# Substitutions in an antibody Fv modelled against a BolA family regulator

The target is a bacterial transcriptional regulator of the BolA family. Its site combines a helix, the loop leading into it and a neighbouring strand, and offers charged, polar and hydrophobic side chains as well as exposed backbone. All structures and binding outcomes here are computed predictions, not measurements.

Target sequence: MDPSKIEKLIKQGLPGCTVDVQTDGQGHYEALVISSEFVGLRSLRRHQLVYQTLDGLVGTDIHALALKTLTPEEQKAAD

Starting antibody Fv: VH: DVQLQESGPGLVKPSQSLSLTCSVTGYSGTSEYIWSWIRQFPGNKLEWMGYIQYDGFTKFNPSLKSRFSITRDTSKNQFFLKLNSVTTEDTATYYCTRIDEELEAMDFWGQGTSVTVSS VL: DIQLTQTTSSLSASLGDRVTISCRASQDIFKELNWYQQKPDGTVKLLIYYASNLHSGVPSRFTASGSGRDYSLAISNLEQEDIATYFCQQDFITPVTFGGGTKLEIK

A model of the two together, with the target as the first chain:
């Protein structure tokens, strides 16, 4: 699956997020998702929100998806 | 109260499939739970294999590639692992666990079952 | 993937001692770190979740702290039942990963 399609789905389900999806070309994907909607949420809940945007694709077209989920404030602190 | 018990063969030949069952007893309220498989290699290294959510959503460790699946039978309070094309590197103790969504931690573990892949 | 390093693989201590076990993450994990105890018979129990919260039923002599990349578990007034291997685990970035473990022995 094209990484840009994954990015589009995530953006549609989490409006206003920043998303970057990379692939090794073998169905393995890494996604960085930055959203203010993650404020106050722990990692498992954040991951669930991202997975909901991709409903039906993880486990079929997307064999593996590693997630890094940050708030805008967390992204700035990481830099 | 909650107890998890792994069962299945302790010996599997290379290139075959490993199948294990986790049986869950002792019910807790209406909380949603996530069920996972962890394995421990000789030398104590722990590896997360994957999980299955209440709604059937699954997430797998990329290290297992497409060899691994988790399924469940909610009518029997069981969930299952299947690992295809095993090698001696799959020799490990296999644990099933429960993940509590509020703790975001594995709050109950099974006793573990030893699986040897004999060449 | 996030690597968790427990630099001490084995500790020896006496009954009544206080020991500290360290876990260092390869990047900031924002306190998304748990601690588990594995007894010699293989049974595993959750001790600490979210870096510092004591799980129900765990003795108060277990404490934990940390932030950023550096986390620690402390056990005060060591008892015989504390003989175990202790693992840290993160779930900030999938896949979930564990530290290599620290084996505690009572001399």
């Amino acid at each position: 699956m094209d990484p840009s399609k994954i990015e589009k789905l995530i953006k549609q389900g989490l409006p206003g997020c920043t998303v970057d999806v990379q692939t090794d070309g073998q169905g393995h994907y890494e996604a960085l998702v930055i959203s203010s909607e993650f404020v106050g949420l722990r990692s498992l809940r954040r991951h669930q929100l991202v997975y909901q945007t991709l409903d039906g694709l993880v486990g079929t077209d997307i064999h593996a998806l590693a997630l890094k989920t940050l708030t805008p404030e967390e992204q700035k602190a990481a830099d | 109260d909650v107890q998890l018990q792994e069962s299945g063969p302790g010996l599997v030949k290379p290139s075959q499939s490993l199948s294990l069952t986790c049986s869950v007893t002792g019910y807790s309220g209406t909380s949603e739970y996530i069920w996972s498989w962890i394995r421990q290699f000789p030398g104590n290294k722990l590896e997360w294999m994957g999980y299955i959510q209440y709604d059937g959503f699954t997430k797998f460790n990329p290290s297992l590639k497409s060899r691994f699946s988790i399924t469940r039978d909610t009518s029997k309070n069981q969930f299952f692992l299947k690992l295809n094309s095993v090698t001696t590197e799959d020799t490990a103790t296999y644990y099933c666990t429960r993940i509590d969504e509020e703790l975001e931690a594995m709050d109950f573990w099974g006793q573990g079952t030893s699986v040897t892949v004999s060449s | 993937d996030i690597q968790l390093t427990q630099t001490t693989s084995s500790l020896s201590a006496s009954l009544g001692d206080r020991v500290t076990i360290s876990c260092r993450a390869s990047q900031d994990i924002f306190k998304e770190l748990n601690w588990y105890q594995q007894k010699p018979d293989g049974t595993v129990k959750l001790l600490i979740y979210y870096a510092s919260n004591l799980h129900s039923g765990v003795p108060s002599r277990f404490t934990a702290s940390g932030s950023g990349r550096d986390y620690s578990l402390a056990i005060s007034n060591l008892e015989q039942e504390d003989i175990a291997t202790y693992f840290c685990q993160q779930d900030f970035i999938t896949p979930v990963t564990f530290g290599g473990g620290t084996k505690l022995e009572i001399k």

Residues are numbered sequentially along each chain, not by an antibody numbering scheme. Binder residues are marked heavy or light, and unmarked residues belong to the target. Each variant is built on and compared with the template, the best design up to that point.

## Heavy Lys59 to Phe

The heavy Lys59 to Phe variant is predicted to bind the target about as well as the template. In CDR-H2, the lysine packs against Tyr51 and hydrogen-bonds to the backbone of Leu65. Phenylalanine cannot make that bond and instead lies against His47 and Leu67 as the pose shifts. Heavy Tyr51 and heavy Asp55 gain hydrogen bonds while heavy Gln53 loses its bond to Gln48, so gains and losses appear to cancel. The template stays.

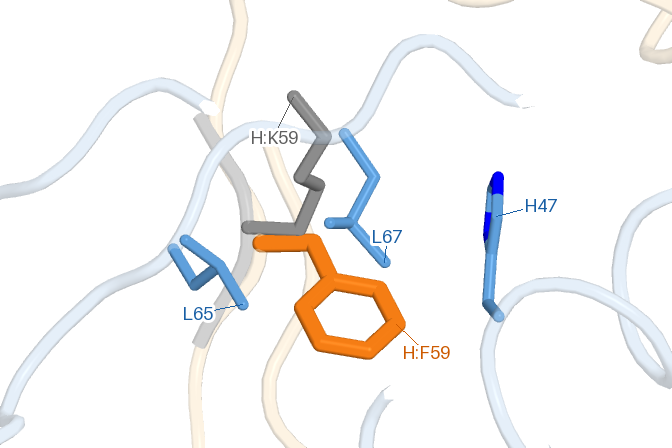
Heavy Lys59 to Phe near His47, Leu65 and Leu67, with the old binder laid onto the new pose, the old side chain gray, the new one orange and target residues blue. These views use one predicted model apiece and draw its polar contacts as dashes; the description keeps to bonds found in a majority of the models.

## Heavy Glu104 to Arg and light Tyr50 to Trp

If heavy Glu104 to Arg and light Tyr50 to Trp are applied, predicted binding goes down, and no reliable pose emerges. In CDR-H3, the glutamate forms a salt bridge with Arg42 and accepts hydrogen bonds from the backbone of Ser43, Leu44 and Arg45. Arginine would lose these and bring positive charge to a basic patch. Tryptophan also enlarges the CDR-L2 ring that rests on Arg42. Either could be responsible, and neither is kept.

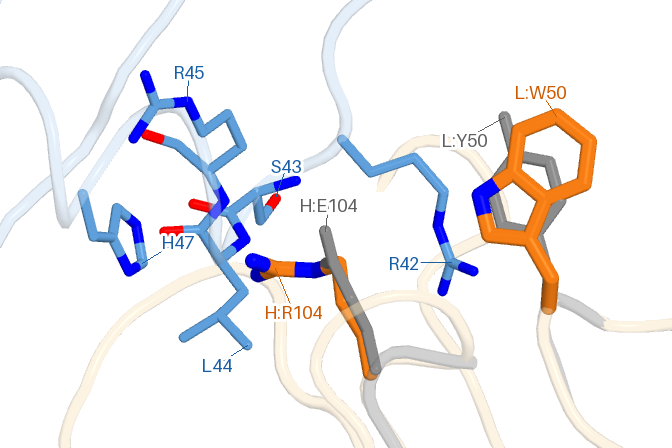
Heavy Glu104 to Arg and light Tyr50 to Trp, laid onto the template's pose beside Arg42, Ser43, Leu44, Arg45 and His47.

## Light Phe30 to Tyr and light Val96 to Ile

Summary for light Phe30 to Tyr with light Val96 to Ile: a neutral change in predicted binding. In CDR-L1, tyrosine packs against Leu70 and Glu74 just as phenylalanine does, so the added hydroxyl seems merely tolerated. Neither side chain at light 96 makes steady contact with the target. The template is unchanged.

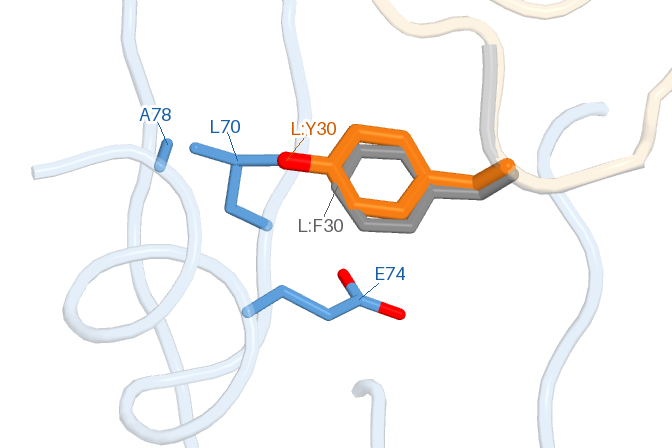
Light Phe30 to Tyr beside Leu70, Glu74 and Ala78.

## Heavy Ile99 to Ser and light Tyr50 to Leu

The variant with heavy Ile99 to Ser and light Tyr50 to Leu is predicted to bind worse, and its position on the target is uncertain. The isoleucine only grazes Leu44, although it may help support CDR-H3. Leucine at light 50 removes the flat ring that lies against Arg42. The two effects cannot be separated, and both substitutions are dropped.

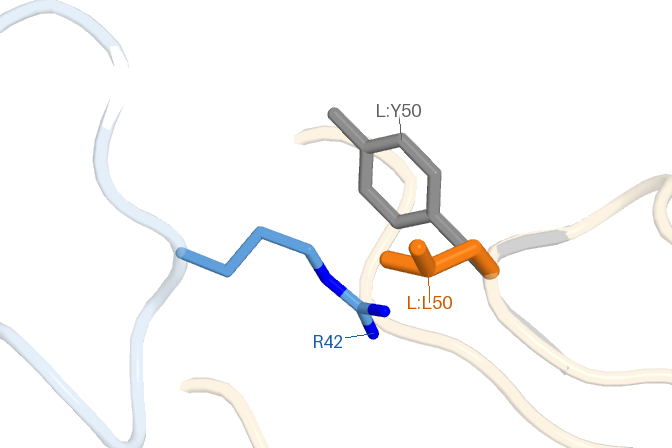
Light Tyr50 to Leu near Arg42, with the variant laid onto the template's pose.

## Light Tyr50 to His

If light Tyr50 to His is applied alone, binding is expected to fall, and the model finds no dependable pose. Histidine is aromatic but smaller and more polar than tyrosine, and probably makes a poorer surface for the positive guanidinium group of Arg42. This variant isolates the position and suggests that the tyrosine matters, so the template retains it.

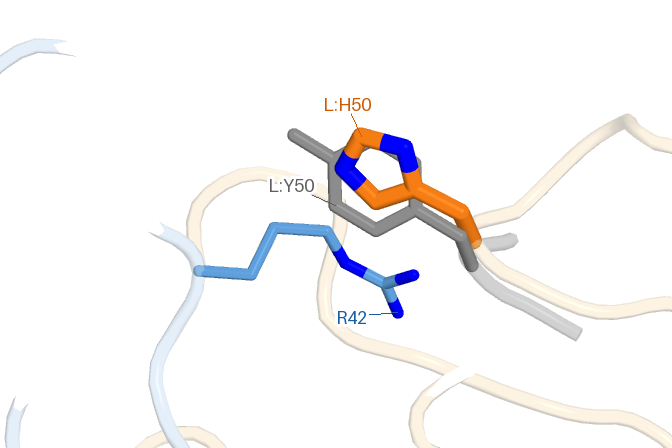
Light Tyr50 to His beside Arg42.

## Heavy Glu104 to Gln and light Phe30 to Ser

Summary for heavy Glu104 to Gln with light Phe30 to Ser: little change in predicted binding. Glutamine gives up the salt bridge but still packs against Arg42 and Leu44, and hydrogen-bonds to Ser43 and the Leu44 backbone. Serine loses the ring's contact with Leu70 and Glu74. New contacts from heavy Glu101 to Leu44 and from the light Asp91 backbone to Ser43 may compensate. The template stands.

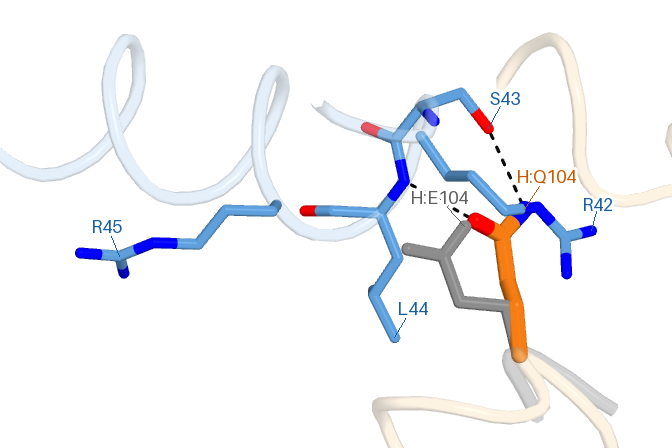
Heavy Glu104 to Gln beside Arg42, Ser43, Leu44 and Arg45.

## Light Glu32 to Asp and light Thr94 to Asp

The variant with light Glu32 to Asp and light Thr94 to Asp is predicted to bind about as well. The shorter acid at light 32 keeps the salt bridge with Arg42 and a hydrogen bond to Ser43, but loses its packing on both. In CDR-L3, light Asp94 still bonds to the Leu67 backbone and now packs on Ala66, while the bond to Leu65 goes. Preserving the main polar links may explain the tolerance. Neither substitution is adopted.

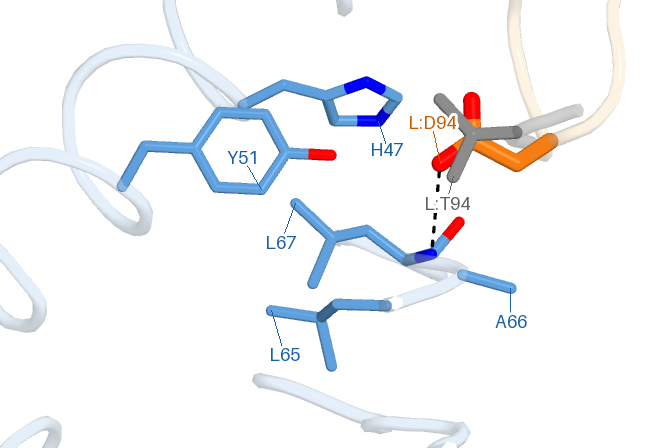
Light Thr94 to Asp among His47, Tyr51, Leu65, Ala66 and Leu67.

## Light Asp91 to Gly

If light Asp91 to Gly is applied, predicted binding goes up. Both residues make only glancing contact with Ser43 and His47, and heavy Glu104 actually loses its salt bridge with Arg42, so the contacts do not explain the gain. Glycine may let CDR-L3 relax, or spare it a partly buried charge. This variant becomes the template.

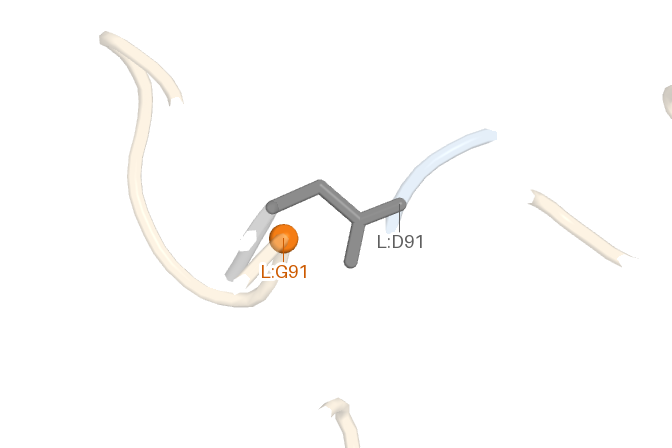
Light Asp91 to Gly, with no target residue close enough to be drawn.

## Heavy Glu102 to Tyr and light Phe92 to Tyr

Summary for heavy Glu102 to Tyr with light Phe92 to Tyr: a large predicted setback, with no trustworthy pose. The glutamate lies at the edge of contact with Arg42, and tyrosine there swaps a complementary charge for bulk. Light Phe92 packs against Lys68 and Leu70, where an added hydroxyl may lack room or a partner. Either could cause the loss, and both are discarded.

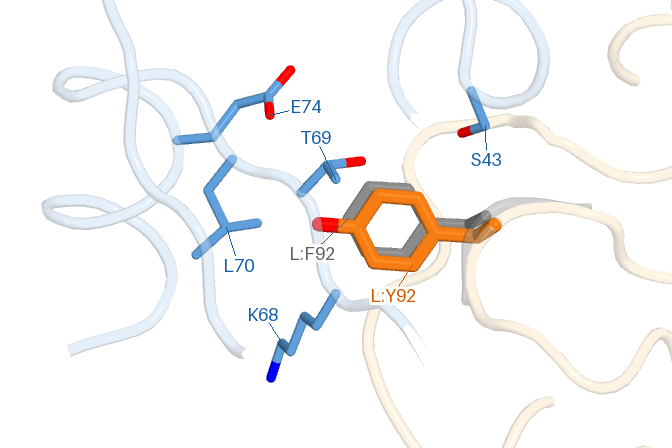
Light Phe92 to Tyr near Ser43, Lys68, Thr69, Leu70 and Glu74.

## Heavy Glu104 to Met

The heavy Glu104 to Met variant is predicted to bind far worse and cannot be placed with confidence. Methionine has similar reach but no oxygen to accept hydrogen bonds from the backbone of Ser43, Leu44 and Arg45. These residues begin a helix, where backbone NH groups need outside partners. The salt bridge is already absent from this template, so hydrogen bonding is the likelier requirement, consistent with the earlier tolerance of glutamine. Glutamate stays.

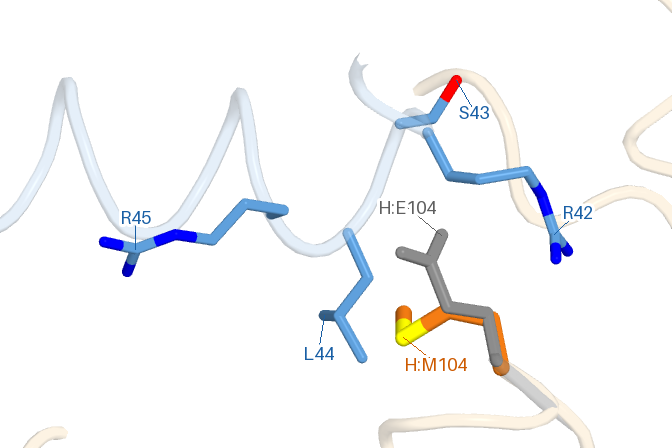
Heavy Glu104 to Met, laid onto the template's pose beside Arg42, Ser43, Leu44 and Arg45.

## Light Pro95 to Val and light Val96 to Ile

If light Pro95 to Val and light Val96 to Ile are applied, predicted binding rises sharply. Neither original residue steadily touches the target; the new valine just brushes Ala66, and the isoleucine stays clear. Their neighbour, light Thr94, gains packing and a hydrogen bond with Tyr51, while heavy Pro62 leaves Ala64. Removing proline's constraint may let CDR-L3 settle more closely, although that substitution is not tested alone. Both enter the template.

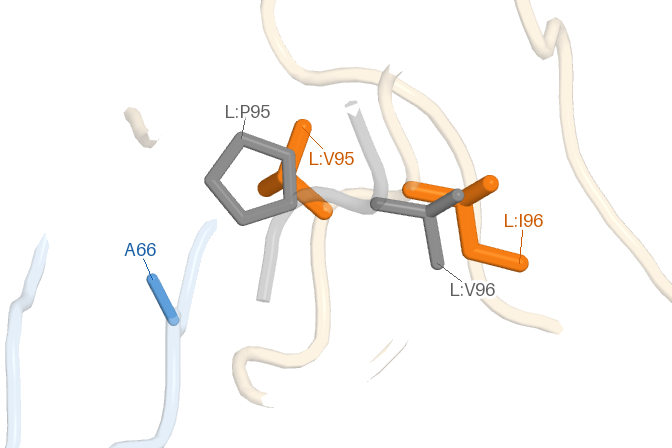
Light Pro95 to Val and light Val96 to Ile near Ala66.

## Heavy Glu104 to Thr and light Phe92 to Leu

Summary for heavy Glu104 to Thr with light Phe92 to Leu: a major setback in predicted binding, leaving the pose unresolved. Threonine is polar but probably too short to reach the backbone at the start of the helix. Leucine offers less surface than phenylalanine to Lys68 and Leu70. Their shares of the loss are unknown, and the template is kept.

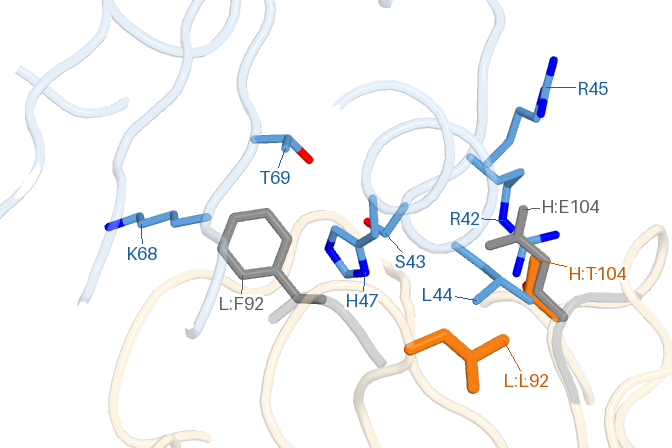
Light Phe92 to Leu and heavy Glu104 to Thr, laid onto the template's pose near Arg42, Ser43, Leu44, Arg45, His47, Lys68 and Thr69.

## Heavy Glu104 to Gln and light Thr94 to Leu

The variant with heavy Glu104 to Gln and light Thr94 to Leu is predicted to bind much worse, with no settled pose. Light Thr94 sits against His47, Tyr51 and Leu67, hydrogen-bonding to Tyr51 and the Leu67 backbone. Leucine is bulkier and has no hydroxyl. The earlier tolerance of heavy Gln104 casts suspicion on the leucine, but that result comes from a different template and pairing. Neither is carried forward.

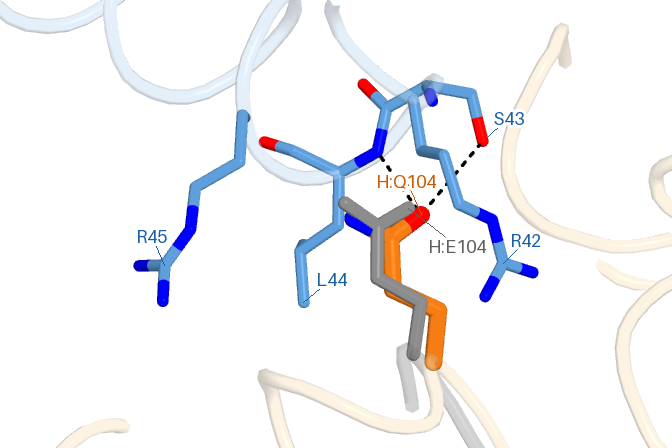
Heavy Glu104 to Gln near Arg42, Ser43, Leu44 and Arg45.

## Heavy Lys59 to Phe and light Ile93 to Ala

If heavy Lys59 to Phe and light Ile93 to Ala are applied, binding is expected to improve. The phenylalanine now packs along the strand at Leu65 and Ala66, replacing the lysine's contact with Tyr51 and backbone bond to Leu65. Alanine gives up Leu67 but keeps Lys68, which light Ile2 now also reaches. Light Thr94 loses its bond to Tyr51. Since phenylalanine alone is neutral on the starting design, the gain may depend on the alanine or the altered CDR-L3. The pair joins the template.

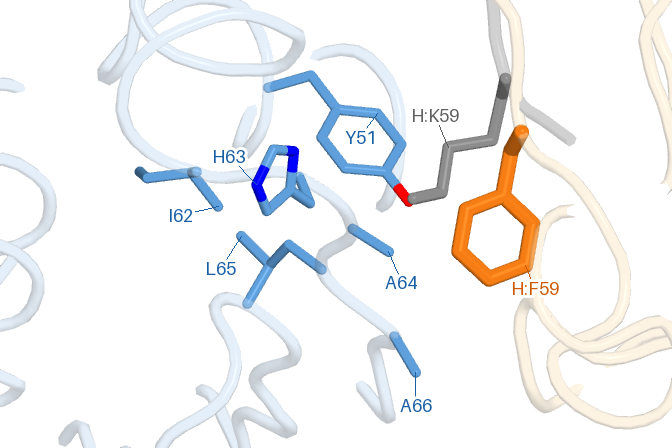
Heavy Lys59 to Phe near Tyr51, Ile62, His63, Ala64, Leu65 and Ala66.

## Heavy Phe57 to Ile and light Glu32 to Asp

Summary for heavy Phe57 to Ile with light Glu32 to Asp: a steep predicted loss. The CDR-H2 ring packs against Tyr51 and Val58, whereas isoleucine holds no steady contact. Aspartate again keeps its links to Arg42 and Ser43 while losing packing. Contacts with Ala66 and Lys68 also disappear, and a restored heavy Glu104 salt bridge does not compensate. With light Asp32 tolerated earlier, the missing ring is the likelier, though unproven, cause. The template stays.

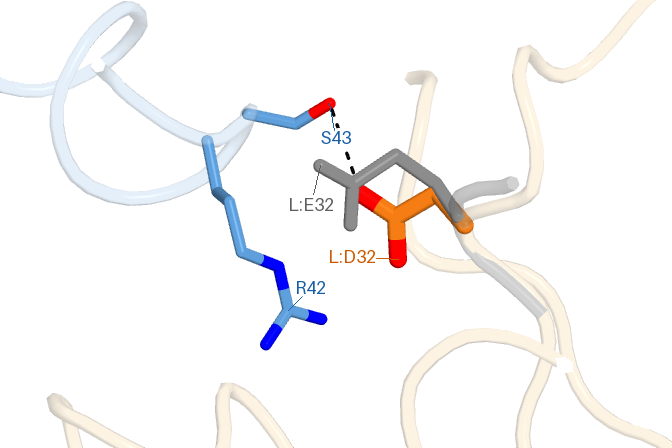
Light Glu32 to Asp beside Arg42 and Ser43.

## Heavy Glu101 to Asp

The heavy Glu101 to Asp variant is predicted to bind about as well. In this template, either acid only skims Leu44 and Gln48, so length probably matters little. Light Thr94 trades packing on His47 and Leu67 for contact with Ala66 and a hydrogen bond to Tyr51. The substitution is not taken up.

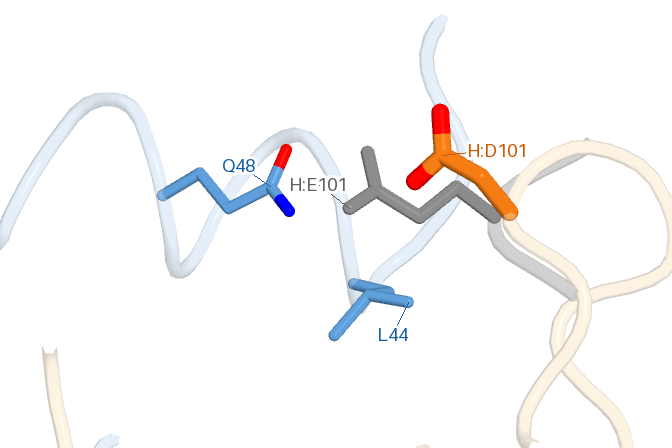
Heavy Glu101 to Asp near Leu44 and Gln48.

## Light Phe30 to Asp and light Ala93 to Gly

If light Phe30 to Asp and light Ala93 to Gly are applied, predicted binding drops sharply. Aspartate replaces packing on Leu70 and Glu74 with a negative charge close to Glu74. Because serine is tolerated here in an earlier variant, repulsion is a more plausible cause than loss of the ring alone. Glycine also loses contact with Lys68, as does light Ile2, and may loosen the loop. Both substitutions are rejected.

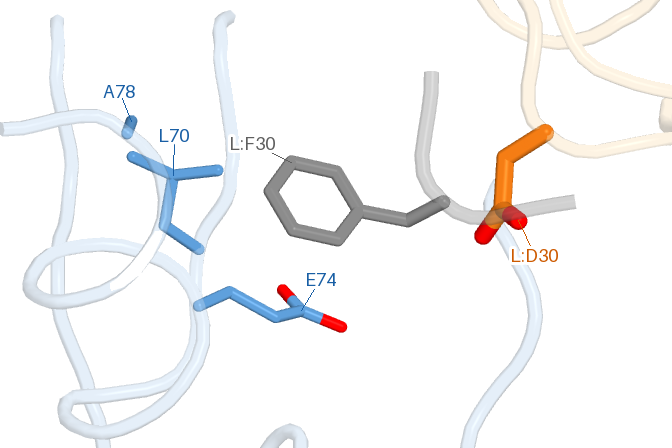
Light Phe30 to Asp beside Leu70, Glu74 and Ala78.

## The resulting design

The best design carries heavy Lys59 to Phe with light Asp91 to Gly, Ile93 to Ala, Pro95 to Val and Val96 to Ile. It is predicted to bind far better than the starting Fv, and its interface is modelled with confidence.

Final sequence: VH: DVQLQESGPGLVKPSQSLSLTCSVTGYSGTSEYIWSWIRQFPGNKLEWMGYIQYDGFTFFNPSLKSRFSITRDTSKNQFFLKLNSVTTEDTATYYCTRIDEELEAMDFWGQGTSVTVSS VL: DIQLTQTTSSLSASLGDRVTISCRASQDIFKELNWYQQKPDGTVKLLIYYASNLHSGVPSRFTASGSGRDYSLAISNLEQEDIATYFCQQGFATVITFGGGTKLEIK

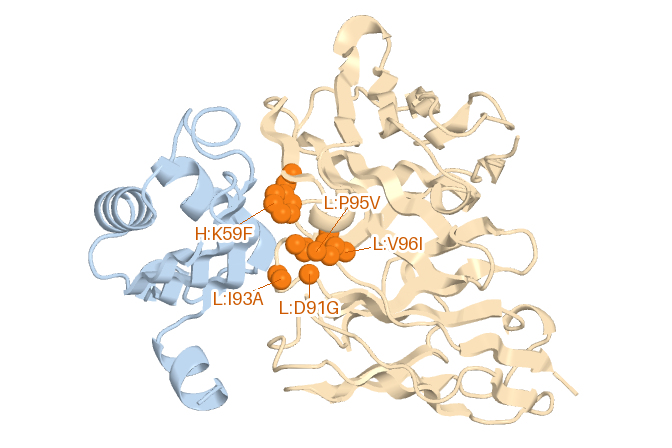
The final complex, with the target pale blue, the binder pale orange and side chains that differ from the start as orange spheres.

## What this target wants from a binder

At the start of the helix, the predictions favor a long hydrogen-bond acceptor at heavy 104, most dependably glutamate, facing the backbone of Ser43 to Arg45. Arg42 is best met by tyrosine at light 50 and an acid at light 32. Hydrophobic, short or positive replacements at heavy 104 appear only in variants predicted to bind worse.

Across the rest of the site, the favored design places phenylalanine at heavy 57 against Tyr51 and Val58, at heavy 59 against Leu65 and Ala66, and at light 92 against Lys68 and Leu70. A small polar residue at light 94 bonds to the Leu67 backbone. Around it, the predictions favor glycine at light 91, alanine at light 93 and the valine–isoleucine pair at light 95 and 96, perhaps through their effect on loop shape.

The predictions caution against an acid at light 30 beside Glu74, a bulky hydrophobic residue at light 94, and replacing the rings at heavy 57 or light 92, although each of these warnings rests on paired substitutions.